The target is large ribosomal subunit protein bL12 from Buchnera aphidicola: MSITKEQILEAISEMSVMNVVDLITAMEEKFGVSASMSINSNNHNEKDLREEKTEFDIFLKVIGPNKVSVIKTVRSATGLGLKEAKDLVESAPTVLKENISKEDAESLKKTLEDVGAEIEIK

The starting binder is an antibody Fv: VH: EVQLVQSGAEVKKPGESLKISCKGSGYTSTNGKIAWVRQMPGKGLEWMGMILLYHGIIRYSPSFQGQVTISADKSITTAYLQWSSLKASDTAMYYCARQDSSQGEYSMYWGQGTLVTVSS VL: DIVMTQTPLSSPVTLGQPASISCRSSQSLVDDDGNNELSWLQQRPGQPPRLLIYKASNRFSGVPDRFSGSGAGTDFTLKISRVEAEDVGVYYCMQDVQYPDTFGGGTKVEIK

Co-folded model of the target and the binder:
Amino acid sequence: MSITKEQILEAISEMSVMNVVDLITAMEEKFGVSASMSINSNNHNEKDLREEKTEFDIFLKVIGPNKVSVIKTVRSATGLGLKEAKDLVESAPTVLKENISKEDAESLKKTLEDVGAEIEIK
Amino acid sequence: EVQLVQSGAEVKKPGESLKISCKGSGYTSTNGKIAWVRQMPGKGLEWMGMILLYHGIIRYSPSFQGQVTISADKSITTAYLQWSSLKASDTAMYYCARQDSSQGEYSMYWGQGTLVTVSS
Amino acid sequence: DIVMTQTPLSSPVTLGQPASISCRSSQSLVDDDGNNELSWLQQRPGQPPRLLIYKASNRFSGVPDRFSGSGAGTDFTLKISRVEAEDVGVYYCMQDVQYPDTFGGGTKVEIK
């Protein structure tokens, strides 16, 4: 098997919540186990998918005073090369990532705000 | 498995337009870059430019600025290379390549190439 | 533009013997993070290029350990410890530290 853990995580991260639920169901059937853990419980406990936005975009509004640190953080978060990450940051205001979970969006927002950027989650 | 599948070979006449494609699959990151590379018959590799497919940021080599158009349709994970008016000197193999570090490991994958032949 | 100069242009090698390819850049390839943004590519006859080495010395997944990269700054070397028949092809260095990305002129490795 040449598929890495990182490739699997990347593939899942781009799926909708509904598709992830379907995947979990298929895995439960294939492996004979229950995978309804905190992730499913959290989604279920909060509300059904039609009542809650499940995919978010994270938007860089203002670079702030520490452009180098913002570029480094964006490079780490996006996997872009240094010069491409610089291009992205310098195009602000701009979206940095689309269609990510609320949890991932809030984590990235905090990291970027810690280095002085202004971030919006939409 | 990461794959870049390019559109098929083209035989064209000078003055005709052409748009060739590079469709990615097997990766889920939205943040890689797609580069276009020309290889003239019997020659080395020439970087033409790149696009950040999901952000739409484009850079051209000075040698190709104004000569081609790079674009993308992110809904189908496809990058394009386009000529408005082909010349015989555009006869070459054209590759696309994807570079990505989003998994903490660097990767680079190449398409199979699109042969473009421009002759009277 | 960063000019990448490869030597030799052609490297005929006896099977099982080592090969060494040099790449020199007109400017430092060290980025702001201290990484050398130099890649080595292999293009077998009739095939697209493929990645062998990234960031000067890191072997890409699936590349045999007979391939190694070394160097820093402006001087880089690709070594093949024991050349095999499938190693025939053209090898390119590539810099990715500034636009435009640029390639060396290529080194043809062939069996003599």
């Amino acid at each position: 098997m040449s598929i890495t853990k990182e490739q699997i995580l990347e593939a899942i991260s781009e799926m909708s919540v509904m598709n992830v639920v379907d995947l979990i169901t298929a895995m439960e059937e294939k492996f004979g186990v229950s995978a309804s853990m905190s992730i499913n419980s959290n989604n279920h406990n909060e509300k059904d998918l039609r009542e809650e936005k499940t995919e978010f975009d994270i938007f860089l509004k203002v670079i702030g005073p520490n452009k180098v640190s913002v570029i480094k953080t964006v490079r780490s978060a996006t996997g872009l090369g240094l010069k491409e990450a610089k291009d992205l940051v310098e195009s602000a205001p701009t979206v940095l990532k689309e269609n990510i979970s609320k949890e991932d969006a809030e984590s990235l927002k905090k990291t970027l705000e810690d280095v002085g950027a202004e971030i919006e989650i939409k | 498995e990461v794959q870049l599948v390019q559109s098929g070979a083209e035989v064209k006449k000078p003055g005709e337009s052409l748009k060739i494609s590079c469709k990615g699959s097997g990766y889920t990151s939205t943040n890689g870059k797609i580069a276009w590379v020309r290889q003239m018959p019997g020659k080395g590799l020439e970087w033409m430019g790149m696009i950040l497919l999901y952000h739409g940021i484009i850079r051209y080599s000075p040698s190709f600025q104004g000569q081609v158009t790079i674009s993308a349709d992110k809904s189908i994970t496809t990058a394009y290379l386009q000529w408005s008016s082909l010349k015989a000197s555009d006869t070459a193999m054209y590759y696309c390549a994807r570079q990505d570090s989003s998994q903490g490991e660097y990767s680079m994958y190449w398409g199979q190439g699109t042969l473009v032949t421009v002759s009277s | 533009d960063i000019v990448m100069t490869q030597t030799p242009l052609s490297s005929p090698v006896t099977l099982g013997q080592p090969a060494s390819i040099s790449c020199r850049s007109s400017q430092s390839l060290v980025d702001d993070d201290g990484n050398n943004e130099l890649s080595w590519l292999q293009q077998r006859p009739g095939q697209p290029p493929r990645l062998l080495i990234y960031k000067a010395s890191n072997r890409f997944s699936g590349v045999p350990d007979r391939f190694s990269g070394s160097g820093a700054g402006t001087d880089f070397t690709l070594k093949i410890s024991r050349v095999e028949a499938e190693d025939v092809g053209v090898y390119y260095c590539m810099q990715d530290v500034q636009y435009p990305d640029t390639f060396g002129g290529g080194t043809k490795v062939e069996i003599k």

Binder residues carry H: or L: for the heavy or light chain and are numbered sequentially along each; target residues have no prefix. All structures and binding effects here are computed, not measured.

The site mixes charged and hydrophobic patches. Acidic light-chain residues meet the target's Arg75 and Lys83, while H:Lys33, H:Arg59 and H:Lys74 pair with Glu84, Asp87 and Glu98, respectively. CDR-H2 covers Leu80, Leu88 and Val95. Each trial modifies the reference, the best design so far, which at first is the starting binder.

Trial 1 combines H:K33T in CDR-H1 with H:D100E in CDR-H3, and the predicted interface is likely worse than that of the reference. Threonine gives up lysine's salt bridge and packing with Glu84, the new glutamate finds no steady partner, and the pose shifts. The loss at Glu84 is a plausible cause, though neither swap is isolated.

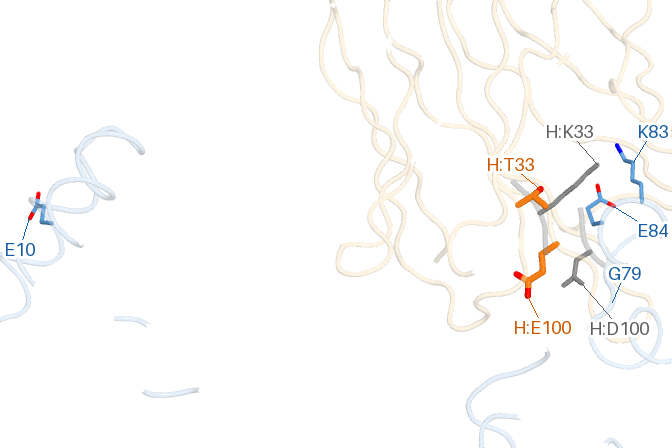
H:K33T and H:D100E with target Glu10, Gly79, Lys83 and Glu84; old side chains are gray, new ones orange and target residues blue. Only one of the repeated predictions is pictured each time, with dashes for its possible hydrogen bonds; a bond that most other predictions lack is treated as absent in the text.

When you put H:H55Y into CDR-H2 in trial 2, predicted affinity falls. Like histidine, tyrosine lies against Leu88 and Val95 and hydrogen-bonds to the Leu96 backbone, so the local contacts do not explain the drop. Salt bridges to Glu98 and Arg75 disappear elsewhere, suggesting that the larger ring is accommodated at a cost.

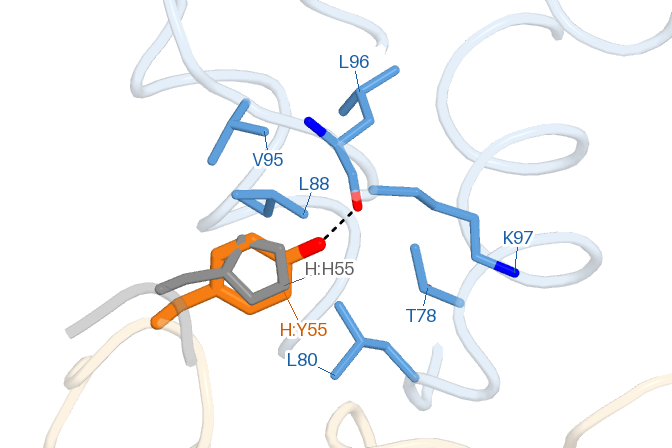
H:H55Y with target Leu88, Val95 and Leu96.

Trial 3 modifies the binder through H:D100S and L:Y99S, and computed affinity falls. Heavy position 100 only grazes Gly79 either way. In CDR-L3, L:Tyr99 spans Lys83, Glu84 and Asp87 and hydrogen-bonds to both acids, whereas serine reaches only Lys83. That shorter reach probably contributes.

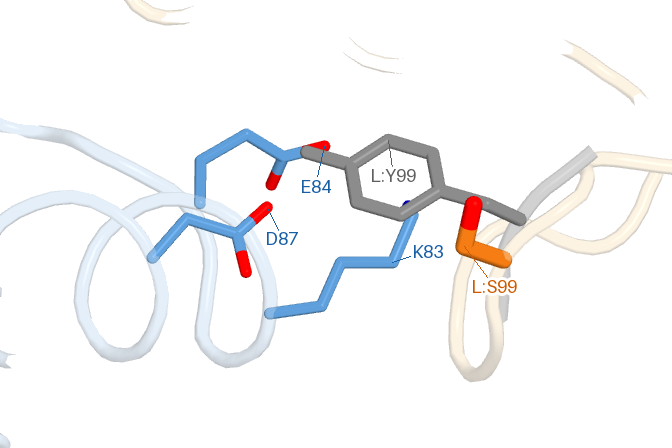
L:Y99S with target Lys83, Glu84 and Asp87.

With H:L52V and H:R59S in trial 4, predicted affinity falls sharply. In the reference, these CDR-H2 residues supply packing against Leu80 and Glu84 and a salt bridge to Asp87. The variant cannot be placed reliably on the target, so we can only infer that shortening them together removes important support.

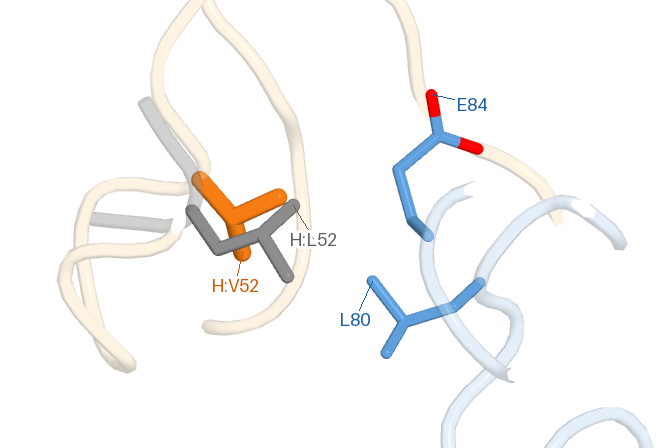
H:L52V with target Leu80 and Glu84.

In trial 5, the modelled interface with L:Y99D is likely on a par with the reference. Aspartate trades tyrosine's packing and hydrogen bonds for a salt bridge to Lys83, although it sits near the like-charged Asp87. The pose shifts, and H:Lys33 switches from Glu84 to Asp87. The new charge pairs may compensate in a way serine cannot.

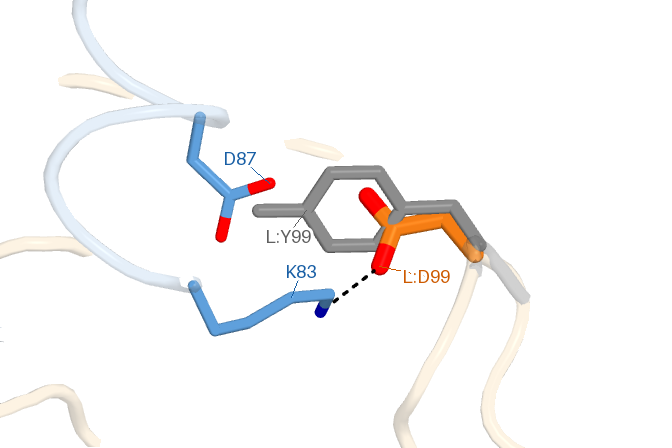
L:Y99D with target Lys83 and Asp87, the old binder overlaid on the new pose.

When you introduce H:H55R in trial 6, expected affinity holds. Arginine leaves Leu88 and the Leu96 backbone but hydrogen-bonds to the Val95 backbone and pairs with Glu98. In the shifted pose, H:Lys74 loses its own bridge to Glu98, so this looks like an even exchange.

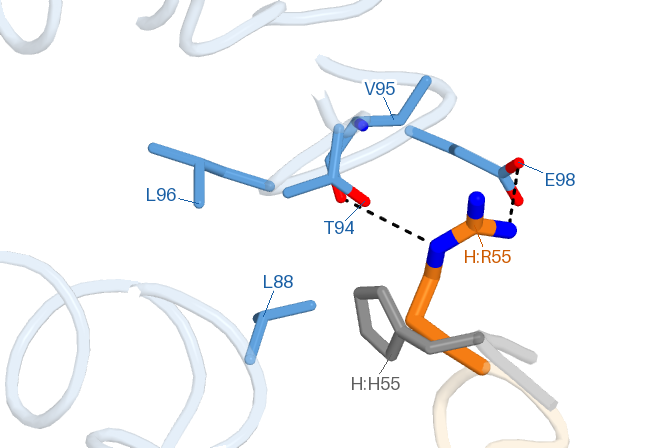
H:H55R with target Leu88, Val95, Leu96 and Glu98.

Trial 7 alters the binder through H:T28Y and L:D101V, and predicted affinity holds steady. Heavy position 28, in CDR-H1, has no lasting contact before or after. Valine in CDR-L3 forfeits a salt bridge to Lys83, but the binder shifts and gains contacts with Thr78, Asp87 and Ser91 that may offset it.

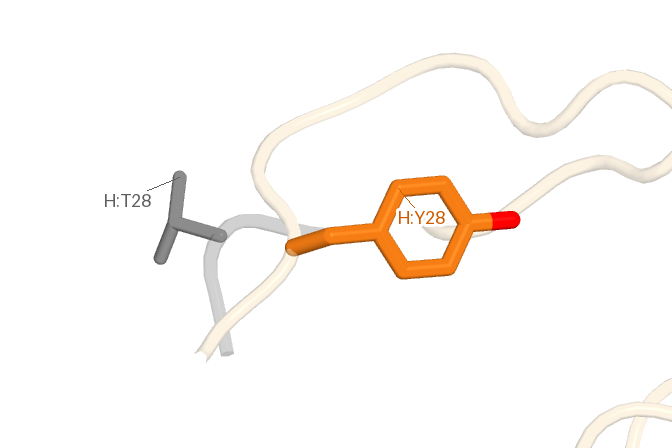
H:T28Y, the old binder overlaid on the new pose, with no target residue near enough to draw.

With H:K33H and L:D31Q in trial 8, computed affinity stays about where it was. Histidine still rests against Glu84, and glutamine in CDR-L1 against Leu82, but their predecessors' salt bridges to Glu84 and Arg75 are gone. Removing the repulsion between H:Lys33 and Lys83 may repay part of that loss.

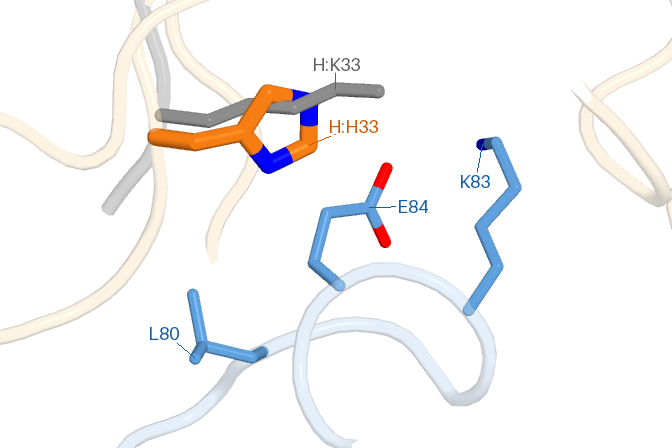
H:K33H with target Leu80, Lys83 and Glu84.

The predicted interface with H:T30K, in trial 9, is likely equal to that of the reference. This CDR-H1 threonine has no steady partner, and lysine merely brushes Glu98 and Asn99. A nearby opposite charge does not guarantee a salt bridge.

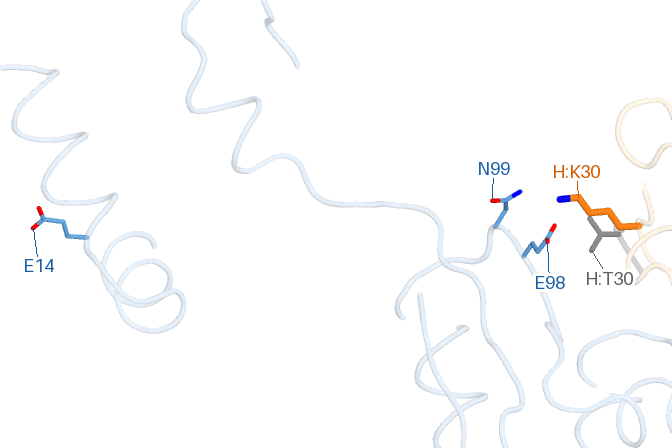
H:T30K with target Glu14, Glu98 and Asn99.

When you combine H:H55R with H:S102T in trial 10, predicted affinity holds. Arginine again pairs with Glu98, and threonine in CDR-H3 settles against Leu80, where serine only skimmed Thr78 and Gly79. The pose shifts and sheds other packing, which may cancel these gains. The starting binder remains the reference.

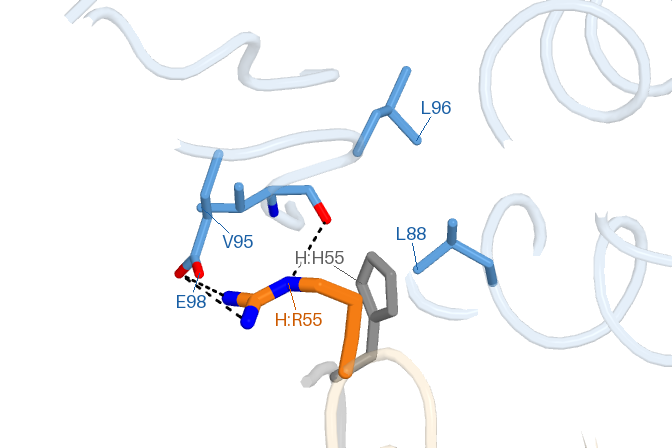
H:H55R with target Leu88, Val95, Leu96 and Glu98.

Trial 11 changes the binder through H:N31E and L:Q98Y, and computed affinity rises. In CDR-H1, glutamate keeps asparagine's contact with Thr78 but loses Leu80; light position 98, in CDR-L3, stays at the fringe of Lys83. These contacts do not explain the gain. The pose shifts, however, and L:Asp32 forms a salt bridge with Arg75, so the benefit may be indirect. Both swaps enter the reference.

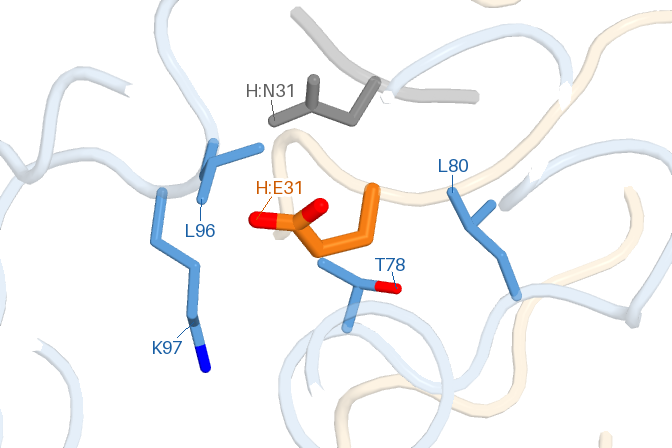
H:N31E with target Thr78, Leu80, Leu96 and Lys97.

With L:D31E in trial 12, predicted affinity rises slightly. Both acids form a salt bridge to Arg75, and glutamate's extra methylene may allow a more comfortable geometry. The swap is carried forward.

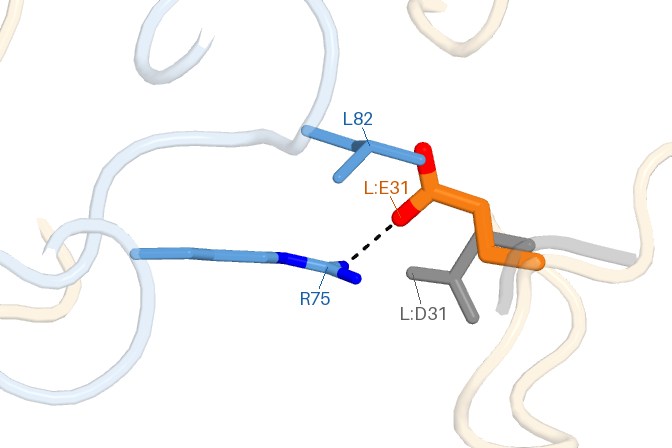
L:D31E with target Arg75 and Leu82.

Trial 13 pairs H:K33T with the reversal L:E31D, and the modelled interface is likely worse than that of the reference. Threonine touches Glu84 but cannot form lysine's salt bridge. L:Asp31 still pairs with Arg75, while L:Asp32 no longer does. Both swaps may contribute, and neither is kept.

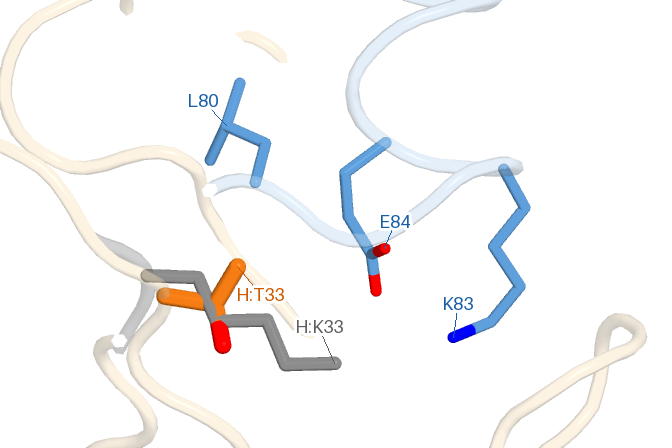
H:K33T with target Leu80, Lys83 and Glu84.

When you put H:Y54L and H:I57Y into CDR-H2 in trial 14, expected affinity rises slightly. H:Leu54 lies along Lys97 and Glu98, giving up tyrosine's contact with Val95 and hydrogen bond to Glu98. H:Tyr57 keeps isoleucine's contact with Asp87 and exchanges Leu88 for Ser91. Together they may fit the surface a little better, and both join the reference.

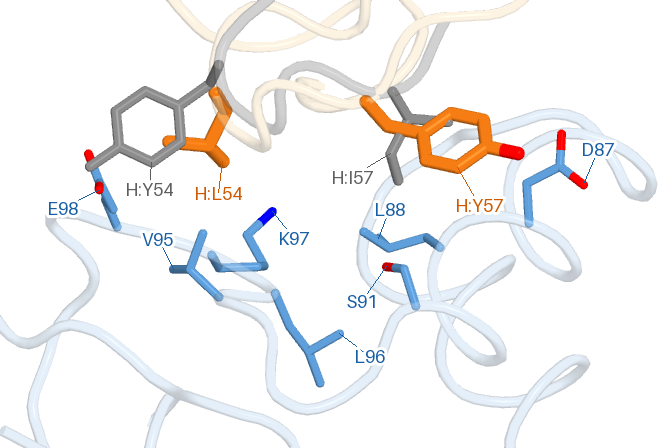
H:Y54L and H:I57Y with target Asp87, Leu88, Ser91, Val95, Lys97 and Glu98.

Trial 15 modifies the binder through H:L54Y and L:E31N, and predicted affinity falls steeply. The restored tyrosine only grazes Val95 and Glu98, losing leucine's packing, and neutral asparagine cannot keep the salt bridge to Arg75. L:Tyr99 also lets go of Asp87. Since neutral glutamine is tolerated at light position 31 in trial 8, the combined losses seem a likelier cause than charge alone.

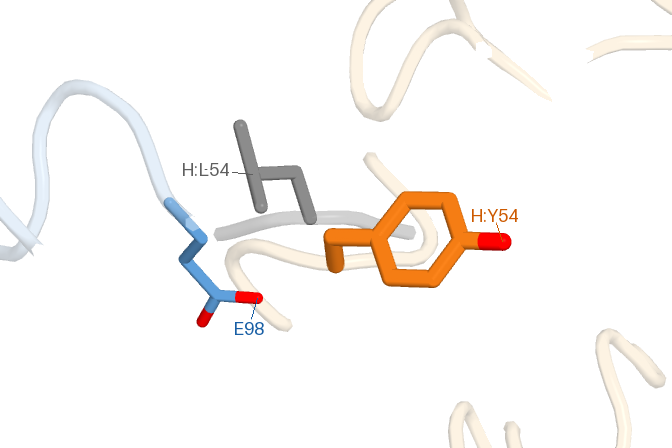
H:L54Y with target Glu98, the old binder overlaid on the new pose.

With L:D32Q and L:V97Q in trial 16, computed affinity falls. L:Gln32 in CDR-L1 stays against Leu82 but lacks aspartate's salt bridge to Arg75. Light position 97, in CDR-L3, hardly meets Lys83 in either form, which makes the lost charge pair the more likely explanation.

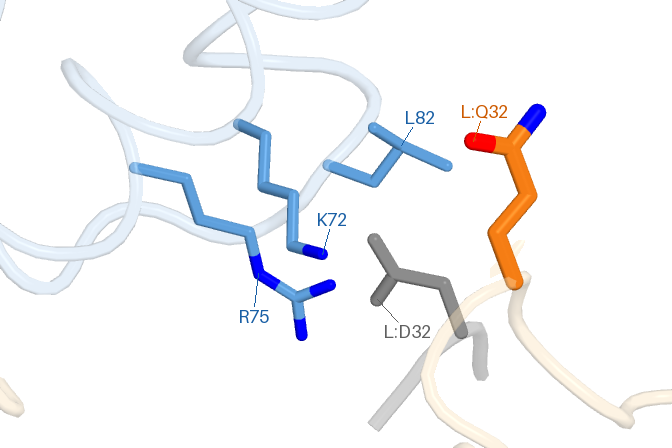
L:D32Q with target Lys72, Arg75 and Leu82.

In trial 17, the predicted interface with H:H55V and H:S101Y is likely worse than that of the reference. Valine retains Leu88 but loses histidine's packing with Val95 and Leu96, and its side chain cannot hydrogen-bond to the Leu96 backbone. In CDR-H3, where serine rested on Gly79, tyrosine reaches Arg75 and Leu80 and makes a backbone hydrogen bond with Gly79. These additions apparently do not make up the difference.

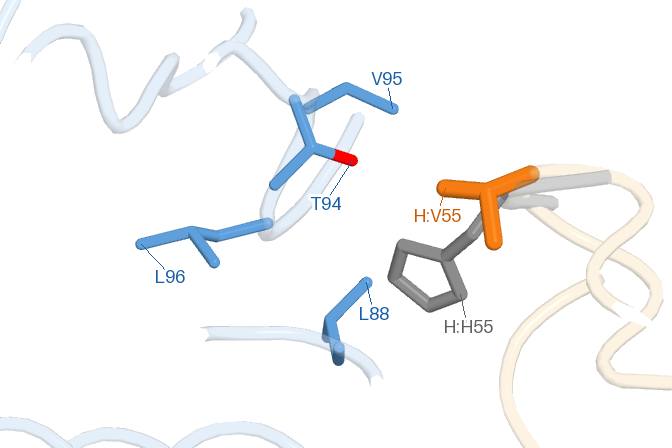
H:H55V with target Leu88, Thr94, Val95 and Leu96.

The best design overall comes from trial 14 and carries H:N31E, H:Y54L, H:I57Y, L:D31E and L:Q98Y. It is predicted to bind far better than the starting binder, with moderate confidence in the modelled interface.

Its sequence is: VH: EVQLVQSGAEVKKPGESLKISCKGSGYTSTEGKIAWVRQMPGKGLEWMGMILLLHGYIRYSPSFQGQVTISADKSITTAYLQWSSLKASDTAMYYCARQDSSQGEYSMYWGQGTLVTVSS VL: DIVMTQTPLSSPVTLGQPASISCRSSQSLVEDDGNNELSWLQQRPGQPPRLLIYKASNRFSGVPDRFSGSGAGTDFTLKISRVEAEDVGVYYCMQDVYYPDTFGGGTKVEIK

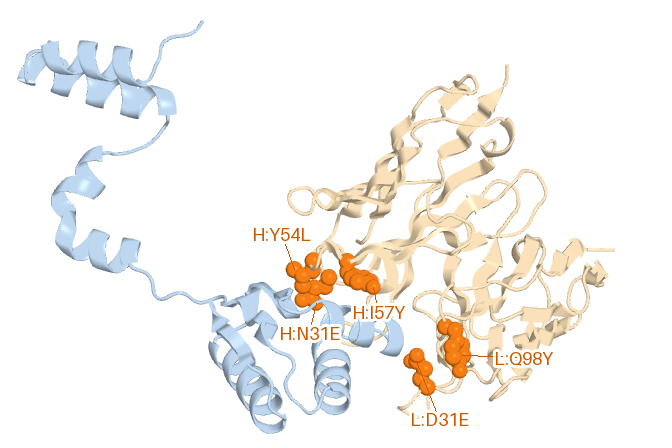
The final complex, with the target pale blue, the binder pale orange and the side chains that differ from the start as orange spheres.

Against this target, the predictions favor an acidic CDR-L1 around Arg75, made of L:Glu31, L:Asp32 and L:Asp33, with glutamate slightly ahead of aspartate at position 31. Lys83 is met by the backbone of L:Asp96 and by L:Asp101, whose charge appears replaceable. L:Tyr99 covers Lys83 and Asp87, though an acid there does about as well.

On the heavy chain, they favor complementary charges around a packed center. H:Lys33 pairs with Glu84, H:Arg59 with Asp87, framework H:Lys74 with Glu98 and, in the final model, H:Glu31 with Lys97. H:Leu52, H:Leu54 and H:Tyr57 provide hydrophobic and aromatic packing. Heavy position 55 suits histidine or arginine, which both pack against the target's strand and hydrogen-bond to its backbone, although tyrosine does the same and fares worse.

The predictions also argue against shortening H:Leu52 and H:Arg59 together, and against combining H:Tyr54 with L:Asn31. H:Thr33, H:Val55, L:Gln32 and L:Ser99 deserve caution too. Each is tested only alongside another swap, but each gives up a salt bridge or hydrogen bond in a design predicted to bind less well.